The binder covers a mostly helical surface of the UPF0178 protein GXY16_08815 from Syntrophomonadaceae, where exposed alanine, leucine, isoleucine and methionine side chains lie among polar and charged ones. It is a 63-residue minibinder, with two helices and a connecting loop resting on that surface.

Target sequence: MRIIVDADACPVKETIVKIAGQYHLPVIMVSSTEHLITTPGTEIVMVDNHSQSADIYIANHCQPGDIIVTQDYGLAAIVMARGANAINPFGNIYTDDNIDRLLMQRYLNQKARKAREKTSRTSPRTREDNNRFEFGLNKLINTIDSTV

Starting binder: PSLARLMELFRRYYQRALRRFQRLLARKSKGGGLPILSDDELREAFRDFSTVIPDAEDEWLAE

The two are predicted to dock like this:
């Protein structure tokens, strides 16, 4: 079991490293840009700075039992079809049963943003956002361990 | 379109994209291995899943 993340797009890298350390799980940080600070138990994989290079790498190198942290629904669907698991940075574990709800939420958020025409790109992450992610990641790790 | 109708469309497009990708995996597999896919094959799969939420609302109005 490994945790794999697109480091360029991930807002929860510190929480991932903390939890992975608690479970002694390898973390693979895929990056198409600047090098990240390495820590024990973390591997950095550099990919080309072409469109979707990190997503393509993750899609081809994920294995059953891996955990992919992503906001990209398409990547989540692809890695799940290859036997891996996916969770978003807000703690939602992707499943075939919740895909429509998550897509509807994304659609409504996009529609609300367009209607307001605000330039706010993202709301600041709250402590509760980080807590929900931590809870979701712990839950997913324990679920995978119990299915051995 | 109603929220229930949109949910049905999202699920339908998702299942279509998933079936296409699963057929690709089956064609590339030798009876259970995880195949390595080409960049073009993966970019097509990403496009298929991206059309699950159309950028234009025209598809909703064409029901």
């Amino acid at each position: 079991m490994r945790i794999i993340v697109d480091a360029d797009a991930c807002p929860v890298k510190e929480t991932i490293v903390k939890i992975a350390g608690q479970y002694h799980l390898p973390v693979i940080m895929v990056s198409s840009t600047e090098h990240l600070i390495t820590t024990p138990g973390t591997e950095i994989v550099m990919v080309d700075n072409h469109s979707q290079s990190a997503d393509i790498y993750i899609a081809n190198h994920c294995q059953p039992g891996d955990i992919i942290v992503t906001q990209d629904y398409g990547l989540a669907a692809i890695v799940m079809a290859r036997g891996a698991n996916a969770i978003n940075p807000f703690g939602n574990i992707y499943t075939d049963d919740n895909i429509d709800r998550l897509l509807m939420q994304r659609y409504l958020n996009q529609k609300a943003r367009k209607a307001r025409e605000k330039t706010s790109r993202t709301s600041p992450r709250t402590r509760e956002d980080n807590n929900r992610f931590e809870f979701g990641l712990n839950k997913l790790i324990n679920t995978i361990d119990s299915t051995v | 379109p109603s929220l229930a109708r949109l949910m049905e469309l999202f699920r339908r497009y998702y299942q279509r994209a998933l079936r296409r990708f699963q057929r690709l995996l089956a064609r590339k597999s030798k009876g259970g291995g995880l195949p390595i896919l080409s960049d073009d094959e993966l970019r097509e799969a990403f496009r298929d899943f991206s059309t699950v939420i159309p950028d234009a609302e025209d598809e909703w109005l064409a029901e």

At the start, binder helix 1 runs from target M104 and Y107, past the acidic D96 and D100, to A81 and R82. The loop hydrogen-bonds to target R82 and N60, and helix 2 returns across target I56, I78 and Y73 to L103. All structures and binding effects here are computed, not measured. Each step mutates the working design, the best binder so far.

## Step 1

Consider L25→Q + I36→E + I53→F, which greatly worsens predicted binding. Beforehand, L25 rests against target A81 and R82, I36 grazes target N60, and I53 meets target L103 and R106. The variant has no reliable bound structure, so contacts cannot identify the cause. The starting binder remains the working design.

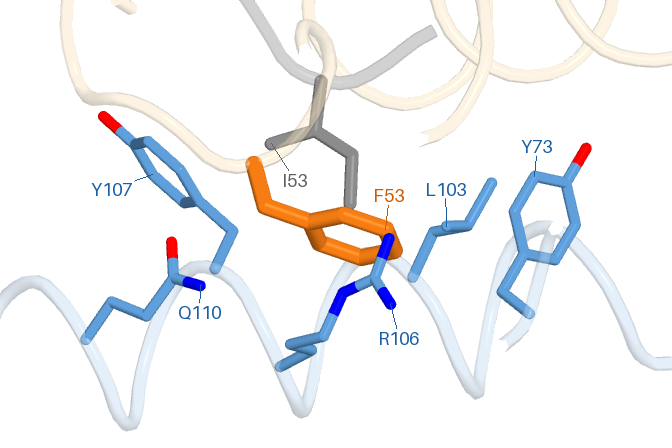
I53→F laid onto the earlier pose, with the old side chain gray, the new one orange, and target Y73, L103, R106 and Y107 blue. Throughout, dashed lines are the polar contacts of just the one model drawn; the discussion ignores those that don't recur across predictions.

## Step 2

Introducing R11→Y + I36→S + F49→W sharply decreases predicted affinity. R11 forms a salt bridge with target D100 and hydrogen-bonds to the target backbone at D96 and D97, while F49 covers target Y73, G74, A77 and I78. Tyrosine gives up the charge and tryptophan may be too large, though the variant's placement is too uncertain to confirm either explanation.

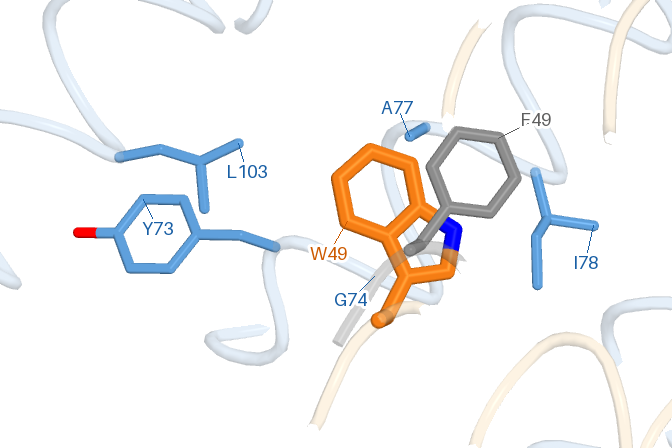
F49→W beside target Y73, G74, A77 and I78.

## Step 3

Put simply, L37→Q + R43→N + F46→Y makes the modelled binder stick far less tightly. No dependable pose emerges. Asparagine is probably too short for the hydrogen bonds R43 makes to target Q52 and the S51 backbone. Tyrosine may also bury a hydroxyl where F46 meets target L75 and I78.

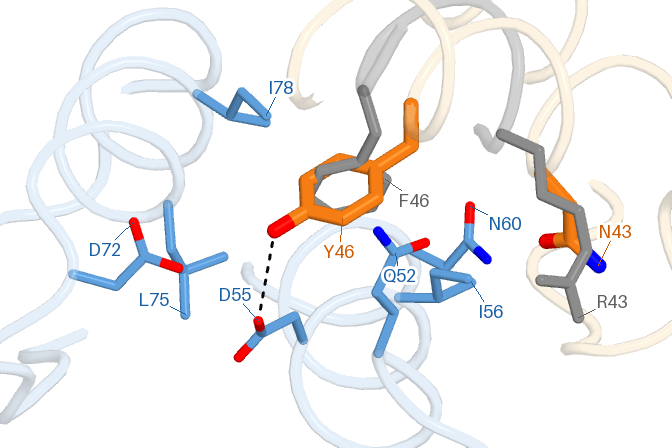
F46→Y and R43→N near target Q52, D55, I56, L75 and I78.

## Step 4

If the binder carries M7→R + L25→Q + I53→F, it is predicted to bind much more strongly. In helix 1, R7 gives up methionine's contact with target M104 and gains a salt bridge to target D100, despite the like charge of R101 next to it. Q25 replaces nonpolar contact with hydrogen bonds to target R82 and the A81 backbone. Position 53 moves from target L103 and R106 to Y107.

The new polar bonds plausibly help, but Q25 and F53 also appear in step 1, so their company matters. This variant becomes the working design.

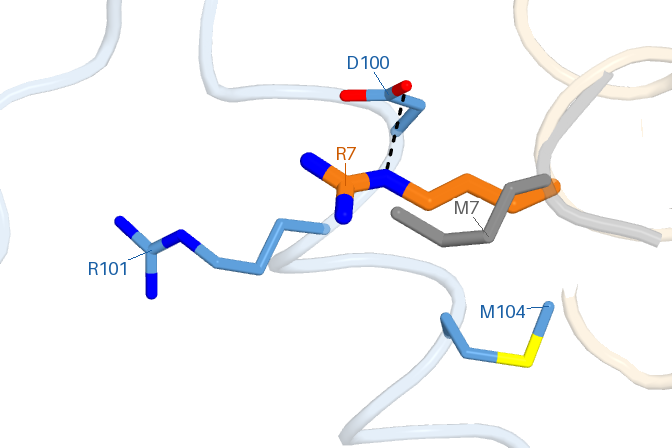
M7→R beside target D100, R101 and M104.

## Step 5

Against the working design, the E8→Q + F10→Y + I36→E variant loses heavily on predicted affinity. The ring at position 10 keeps target M104 but trades L103 for D100. Position 8 stays off the interface, and position 36 still only brushes target N60. The whole binder shifts, and F49 loses target Y73 and G74, which may account for the drop.

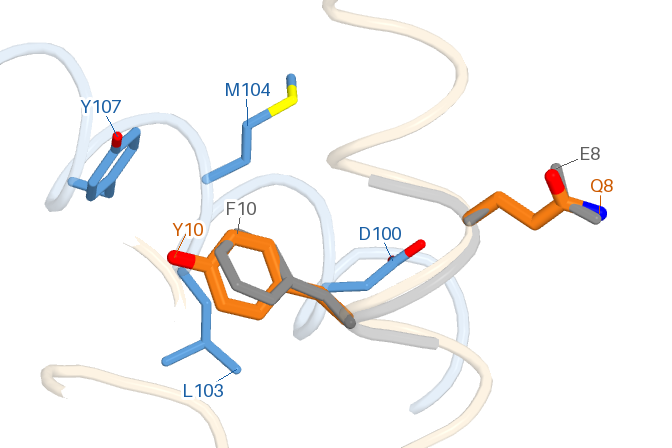
F10→Y and E8→Q with target D100, L103, M104 and Y107.

## Step 6

Consider L3→F + Q22→K + S50→A, which greatly worsens computed binding. F3 adds target M104 to leucine's contact with L108, while positions 22 and 50 continue to make little or no contact. Further along helix 1, R7 stops lying against target D100 and R11 loses its bond to the target D97 backbone. The larger ring may unsettle these arginines.

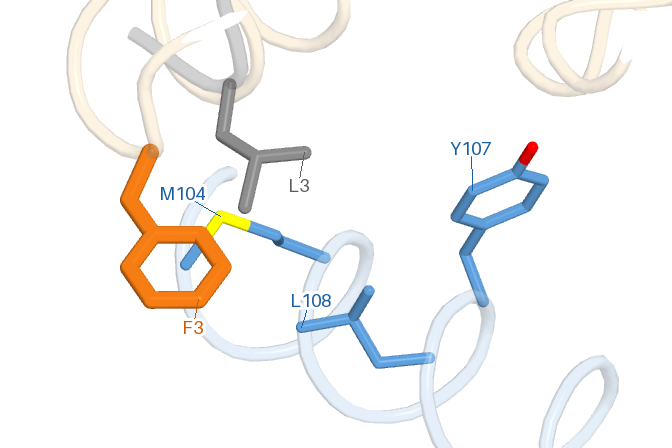
L3→F beside target M104, Y107 and L108.

## Step 7

Introducing L3→F + F10→Y + I36→E steeply lowers predicted affinity. Two mutations change where helix 1 meets target L103, M104 and L108, and the third adds charge to the loop. Each has already appeared in a losing combination, and without a trustworthy structure their effects cannot be separated.

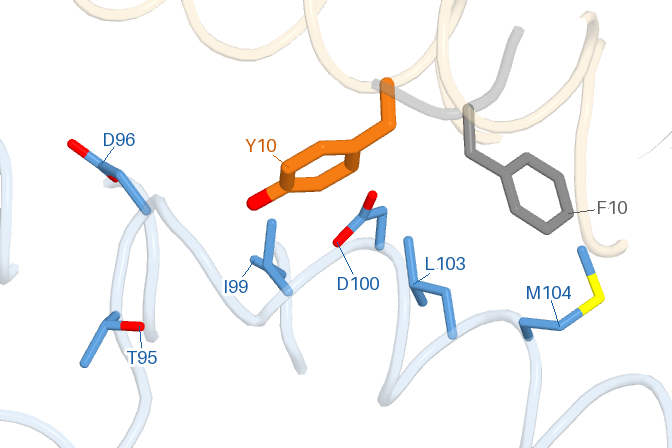
F10→Y laid onto the earlier pose, near target I99, D100, L103 and M104.

## Step 8

Put simply, R7→L + F10→N + R11→H makes for a much looser predicted hold. Both salt bridges to target D100 vanish: L7 touches target M104 instead, and H11 offers just a hydrogen bond. N10 bonds to the target D100 backbone but leaves L103, and binder Y14 and F49 also lose contacts. Hydrogen bonds appear to be a poor exchange here for charge and hydrophobic bulk.

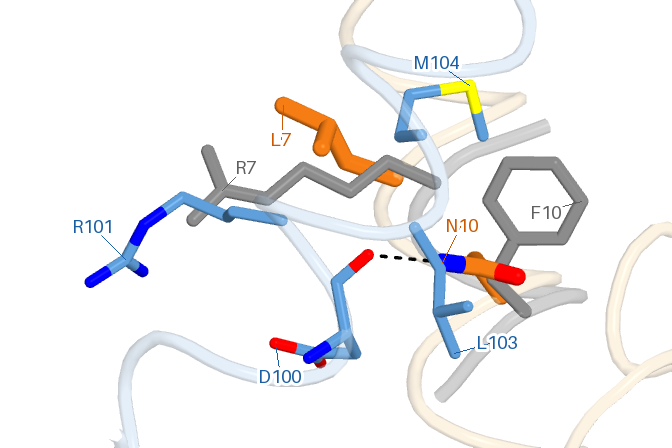
F10→N and R7→L with target D100, R101, L103 and M104.

## Step 9

If the binder takes on Y14→R + L42→F + F53→A, it is expected to bind far less strongly. R14 turns a hydrogen bond with target D96 into a salt bridge but loses target A77. F42 spreads beyond target I56 and A59 to Q52, D55, L75 and I78, whereas A53 falls short of the target. The R7 salt bridge and the R11 bond to the target D96 backbone also go. The added contacts apparently do not cover these losses.

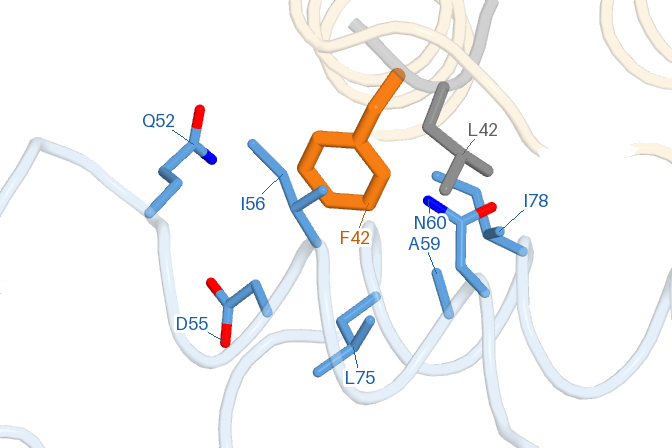
L42→F among target Q52, D55, I56, A59, L75 and I78.

## Step 10

Against the working design, the L34→Y + P35→E + I36→L variant roughly ties on predicted affinity. In the loop, Y34 adds a hydrogen bond to the target N60 backbone and L36 settles against that residue. E35 keeps the bond to target R82, as suits a contact made through the binder's backbone. Elsewhere, gains at target L103 may be offset by losses such as the Y14 bond to target D96. The mutations are not kept.

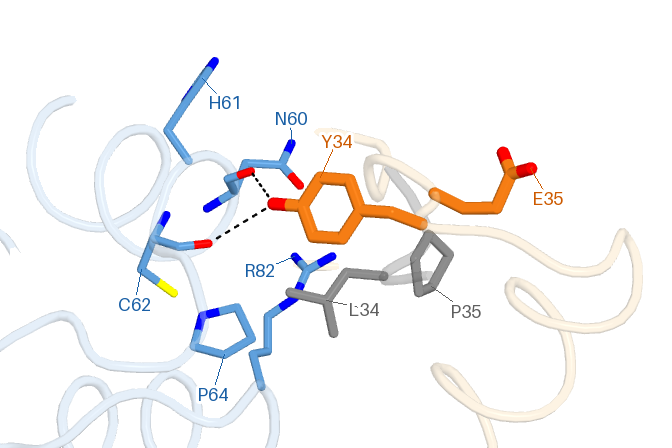
L34→Y and P35→E near target N60, P64 and R82.

## Step 11

Consider R7→Q + I36→E + F53→I, which worsens predicted binding. Q7 touches target D100 and M104 but, being neutral, cannot form the salt bridge. I53 loses the ring's contact with target Y107 and finds no lasting replacement, while E36 remains marginal. Either lost interaction could contribute.

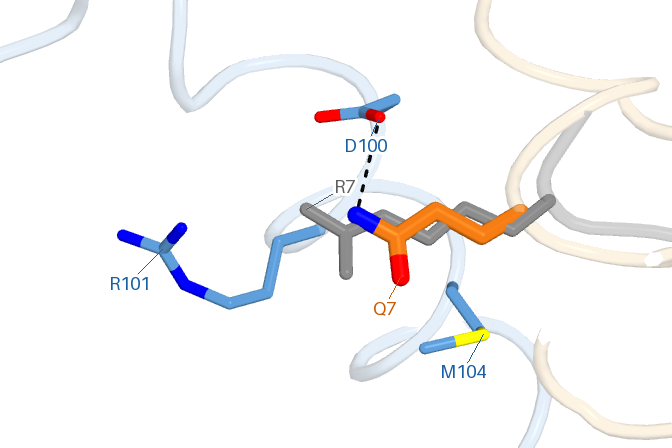
R7→Q beside target D100, R101 and M104.

## Step 12

Introducing F10→M + Q25→L + S50→D greatly decreases computed affinity. M10 retains target L103 and M104 and adds Y107, so its contacts show no obvious defect. L25 cannot make glutamine's hydrogen bonds to target A81 and R82, and D50 loses a faint contact with target Y73. The missing bonds are a plausible cause, though not an isolated one.

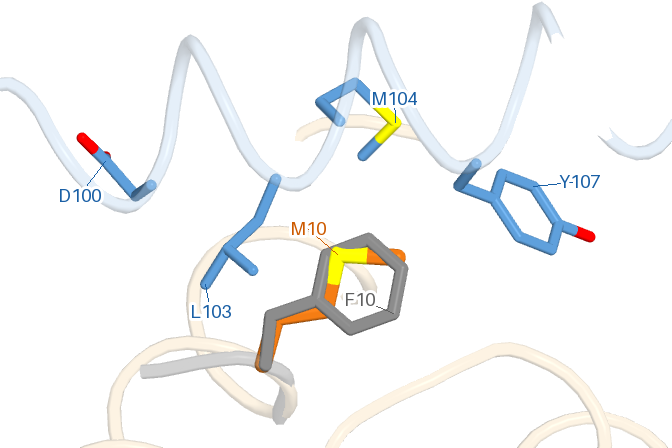
F10→M beside target D100, L103, M104 and Y107.

## Step 13

Put simply, L3→Q + F10→D + F46→Y makes the modelled binder stick much less tightly. Its position on the target is unresolved. All three mutations add polarity at hydrophobic contacts: L3 with target L108, F10 with target L103 and M104, and F46 with target L75 and I78. Aspartate may also be repelled by nearby target D100.

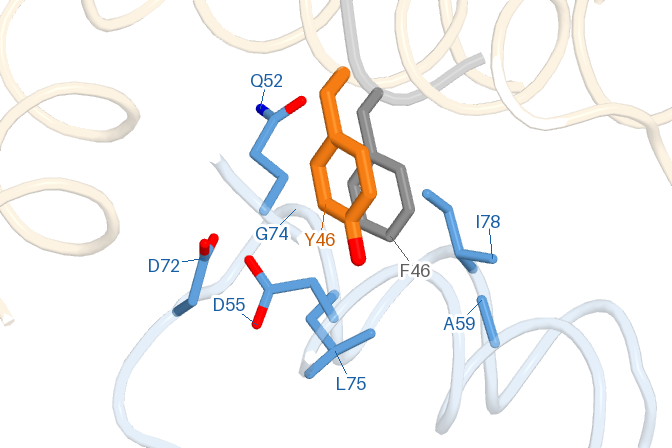
F46→Y among target Q52, D55, G74, L75 and I78.

## Step 14

If the binder carries R7→Y + L42→D + F53→V, it is predicted to bind far more weakly. There is no credible complex to inspect. Likely costs are the lost charge facing target D100, a carboxylate where L42 covers target I56 and A59, and a shorter reach toward target Y107.

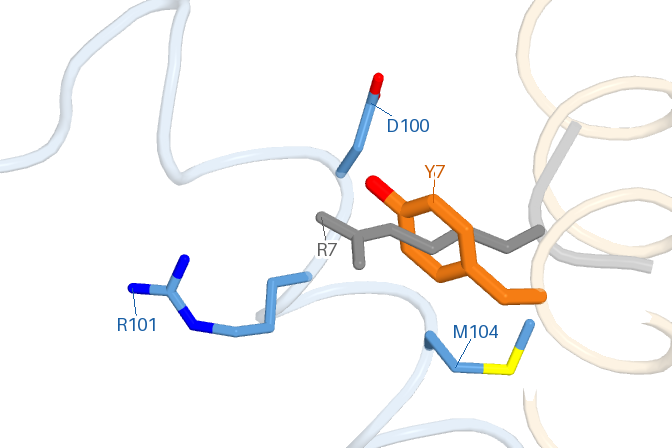
R7→Y beside target D100, R101 and M104.

## Step 15

Against the working design, the Y14→V + L34→E + W60→I variant loses by a wide margin on predicted affinity. Y14 lies against target A77 and I99 and hydrogen-bonds to target D96, a double role that valine cannot fill. L34 contacts target R82, and W60 skims target Y107. With the variant's pose uncertain, blaming position 14 remains an inference.

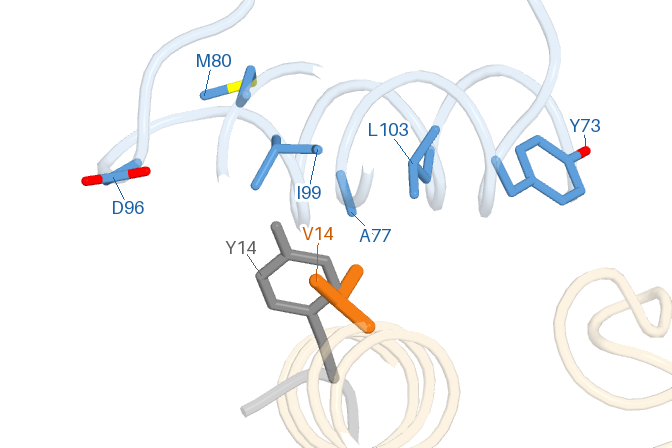
Y14→V near target Y73, A77, D96 and I99.

## Step 16

Consider Y14→A + L37→P + F49→S, which severely worsens predicted binding. It removes the rings that converge on target A77 from both binder helices, and proline may distort the loop where the L37 backbone bonds to target N60. No convincing bound arrangement remains.

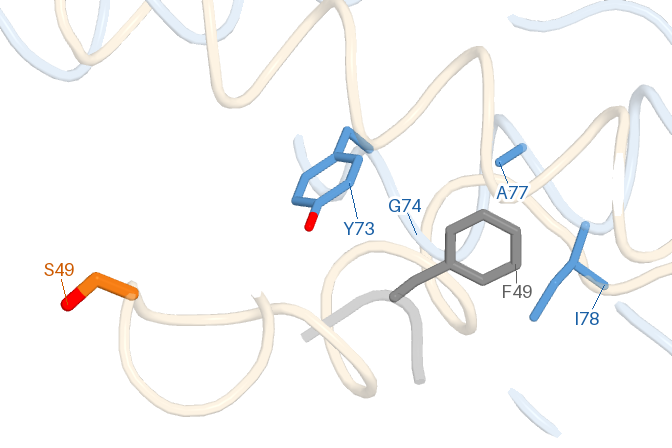
F49→S laid onto the earlier pose, with target Y73, G74, A77 and I78.

## Step 17

Introducing L3→E + Q25→L + F53→I sharply reduces expected affinity. Position 3 moves from target L108 to M104, position 53 moves from target Y107 to L103, and L25 again lacks the hydrogen bonds to target A81 and R82. R7 is still present, so the loss comes from undoing the other step 4 mutations, from placing glutamate against methionine, or from both.

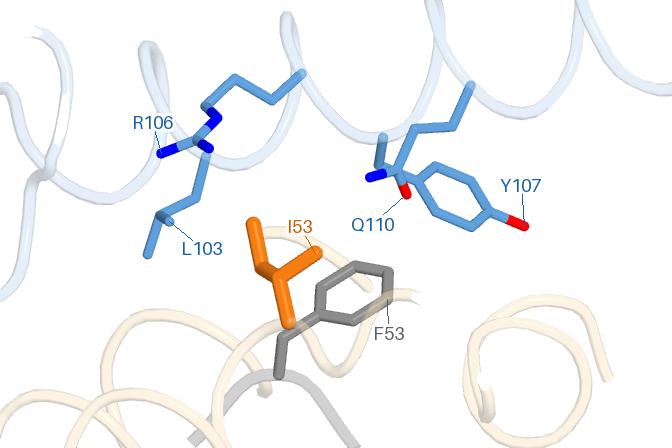
F53→I beside target L103, R106 and Y107.

## Step 18

Put simply, F10→Y + S50→A + P54→D makes the modelled binder stick more tightly. Y10 holds both target L103 and M104, unlike in step 5. A50 still only grazes target Y73, and position 54 stays off the interface. Elsewhere, F53 leaves target Y107 for Y73 and L103, R7 gains target M104, and L3 loses target L108.

The mutated residues' own contacts do not explain the gain. Y10 and A50 each appear in earlier losses, so one possibility is that replacing proline lets the neighbouring F53 settle better. This variant becomes the working design.

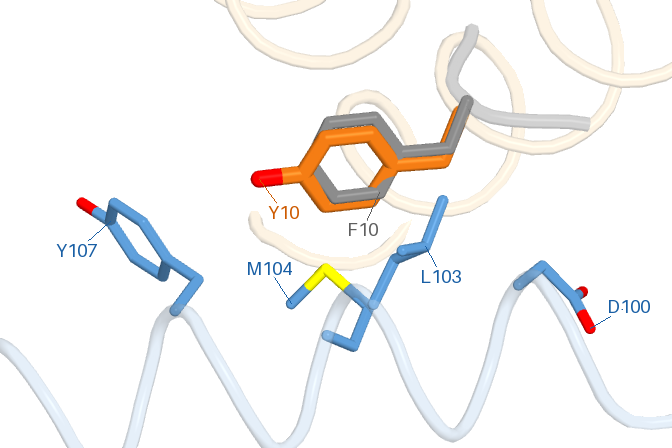
F10→Y beside target D100, L103, M104 and Y107.

## Step 19

If the binder takes on R7→H + Q25→N + R43→K, it is predicted to bind much less strongly. H7 hydrogen-bonds to target D100 in place of the salt bridge. N25 keeps target R82 but misses the A81 backbone, and K43 keeps target I56 but loses the bonds to S51 and Q52. R11 also releases the target D97 backbone. Similar but shorter side chains seem unable to reproduce this network, and the working design stands.

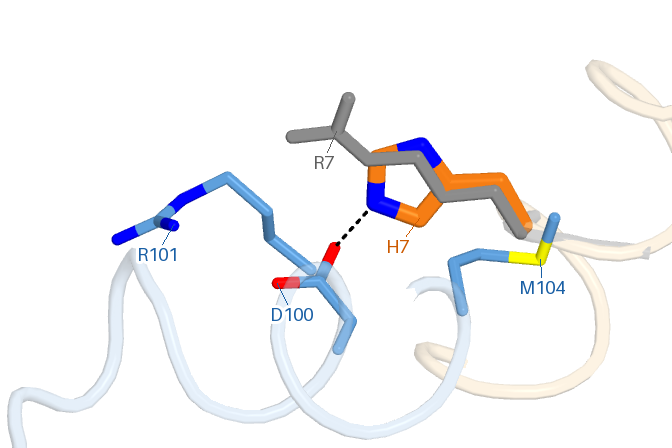
R7→H beside target D100, R101 and M104.

## The final design

The best design comes from step 18 and is predicted to bind far better than the start. It carries M7→R + F10→Y + L25→Q + S50→A + I53→F + P54→D.

Final binder: PSLARLRELYRRYYQRALRRFQRLQARKSKGGGLPILSDDELREAFRDFATVFDDAEDEWLAE

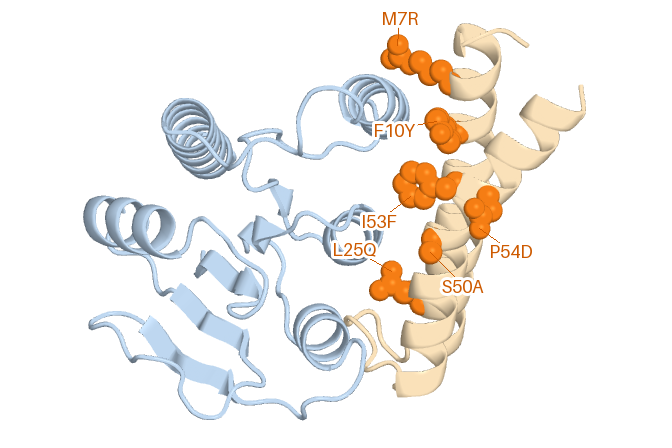
The final complex, with the target pale blue, the binder pale orange, and side chains that differ from the start as orange spheres.

## What this target wants

Every step changes three residues, so preferences at single positions are inferred. On binder helix 1, the predictions favor arginines at 7 and 11 facing target D100, tyrosine at 14 spanning target I99 and D96, and glutamine at 25 reaching target A81 and R82. Position 10 suits an aromatic ring that stays on target L103 and M104, with tyrosine succeeding in only one combination. F21 covers target I78, A81 and R82 but is never varied.

On helix 2, they favor leucine at 42 against target I56 and A59, arginine at 43 bonding to target S51 and Q52, phenylalanines at 46 and 49 over the target patch from Y73 to I78, and phenylalanine at 53 by target Y73 and L103. The loop bonds through its backbone and tolerates some change at 34 to 36, although every variant with glutamate at 36 loses.

The predictions disfavor combinations that remove the interface arginines, shorten hydrogen-bonding side chains, shrink the central aromatic rings, or put acidic residues against the target's hydrophobic patches.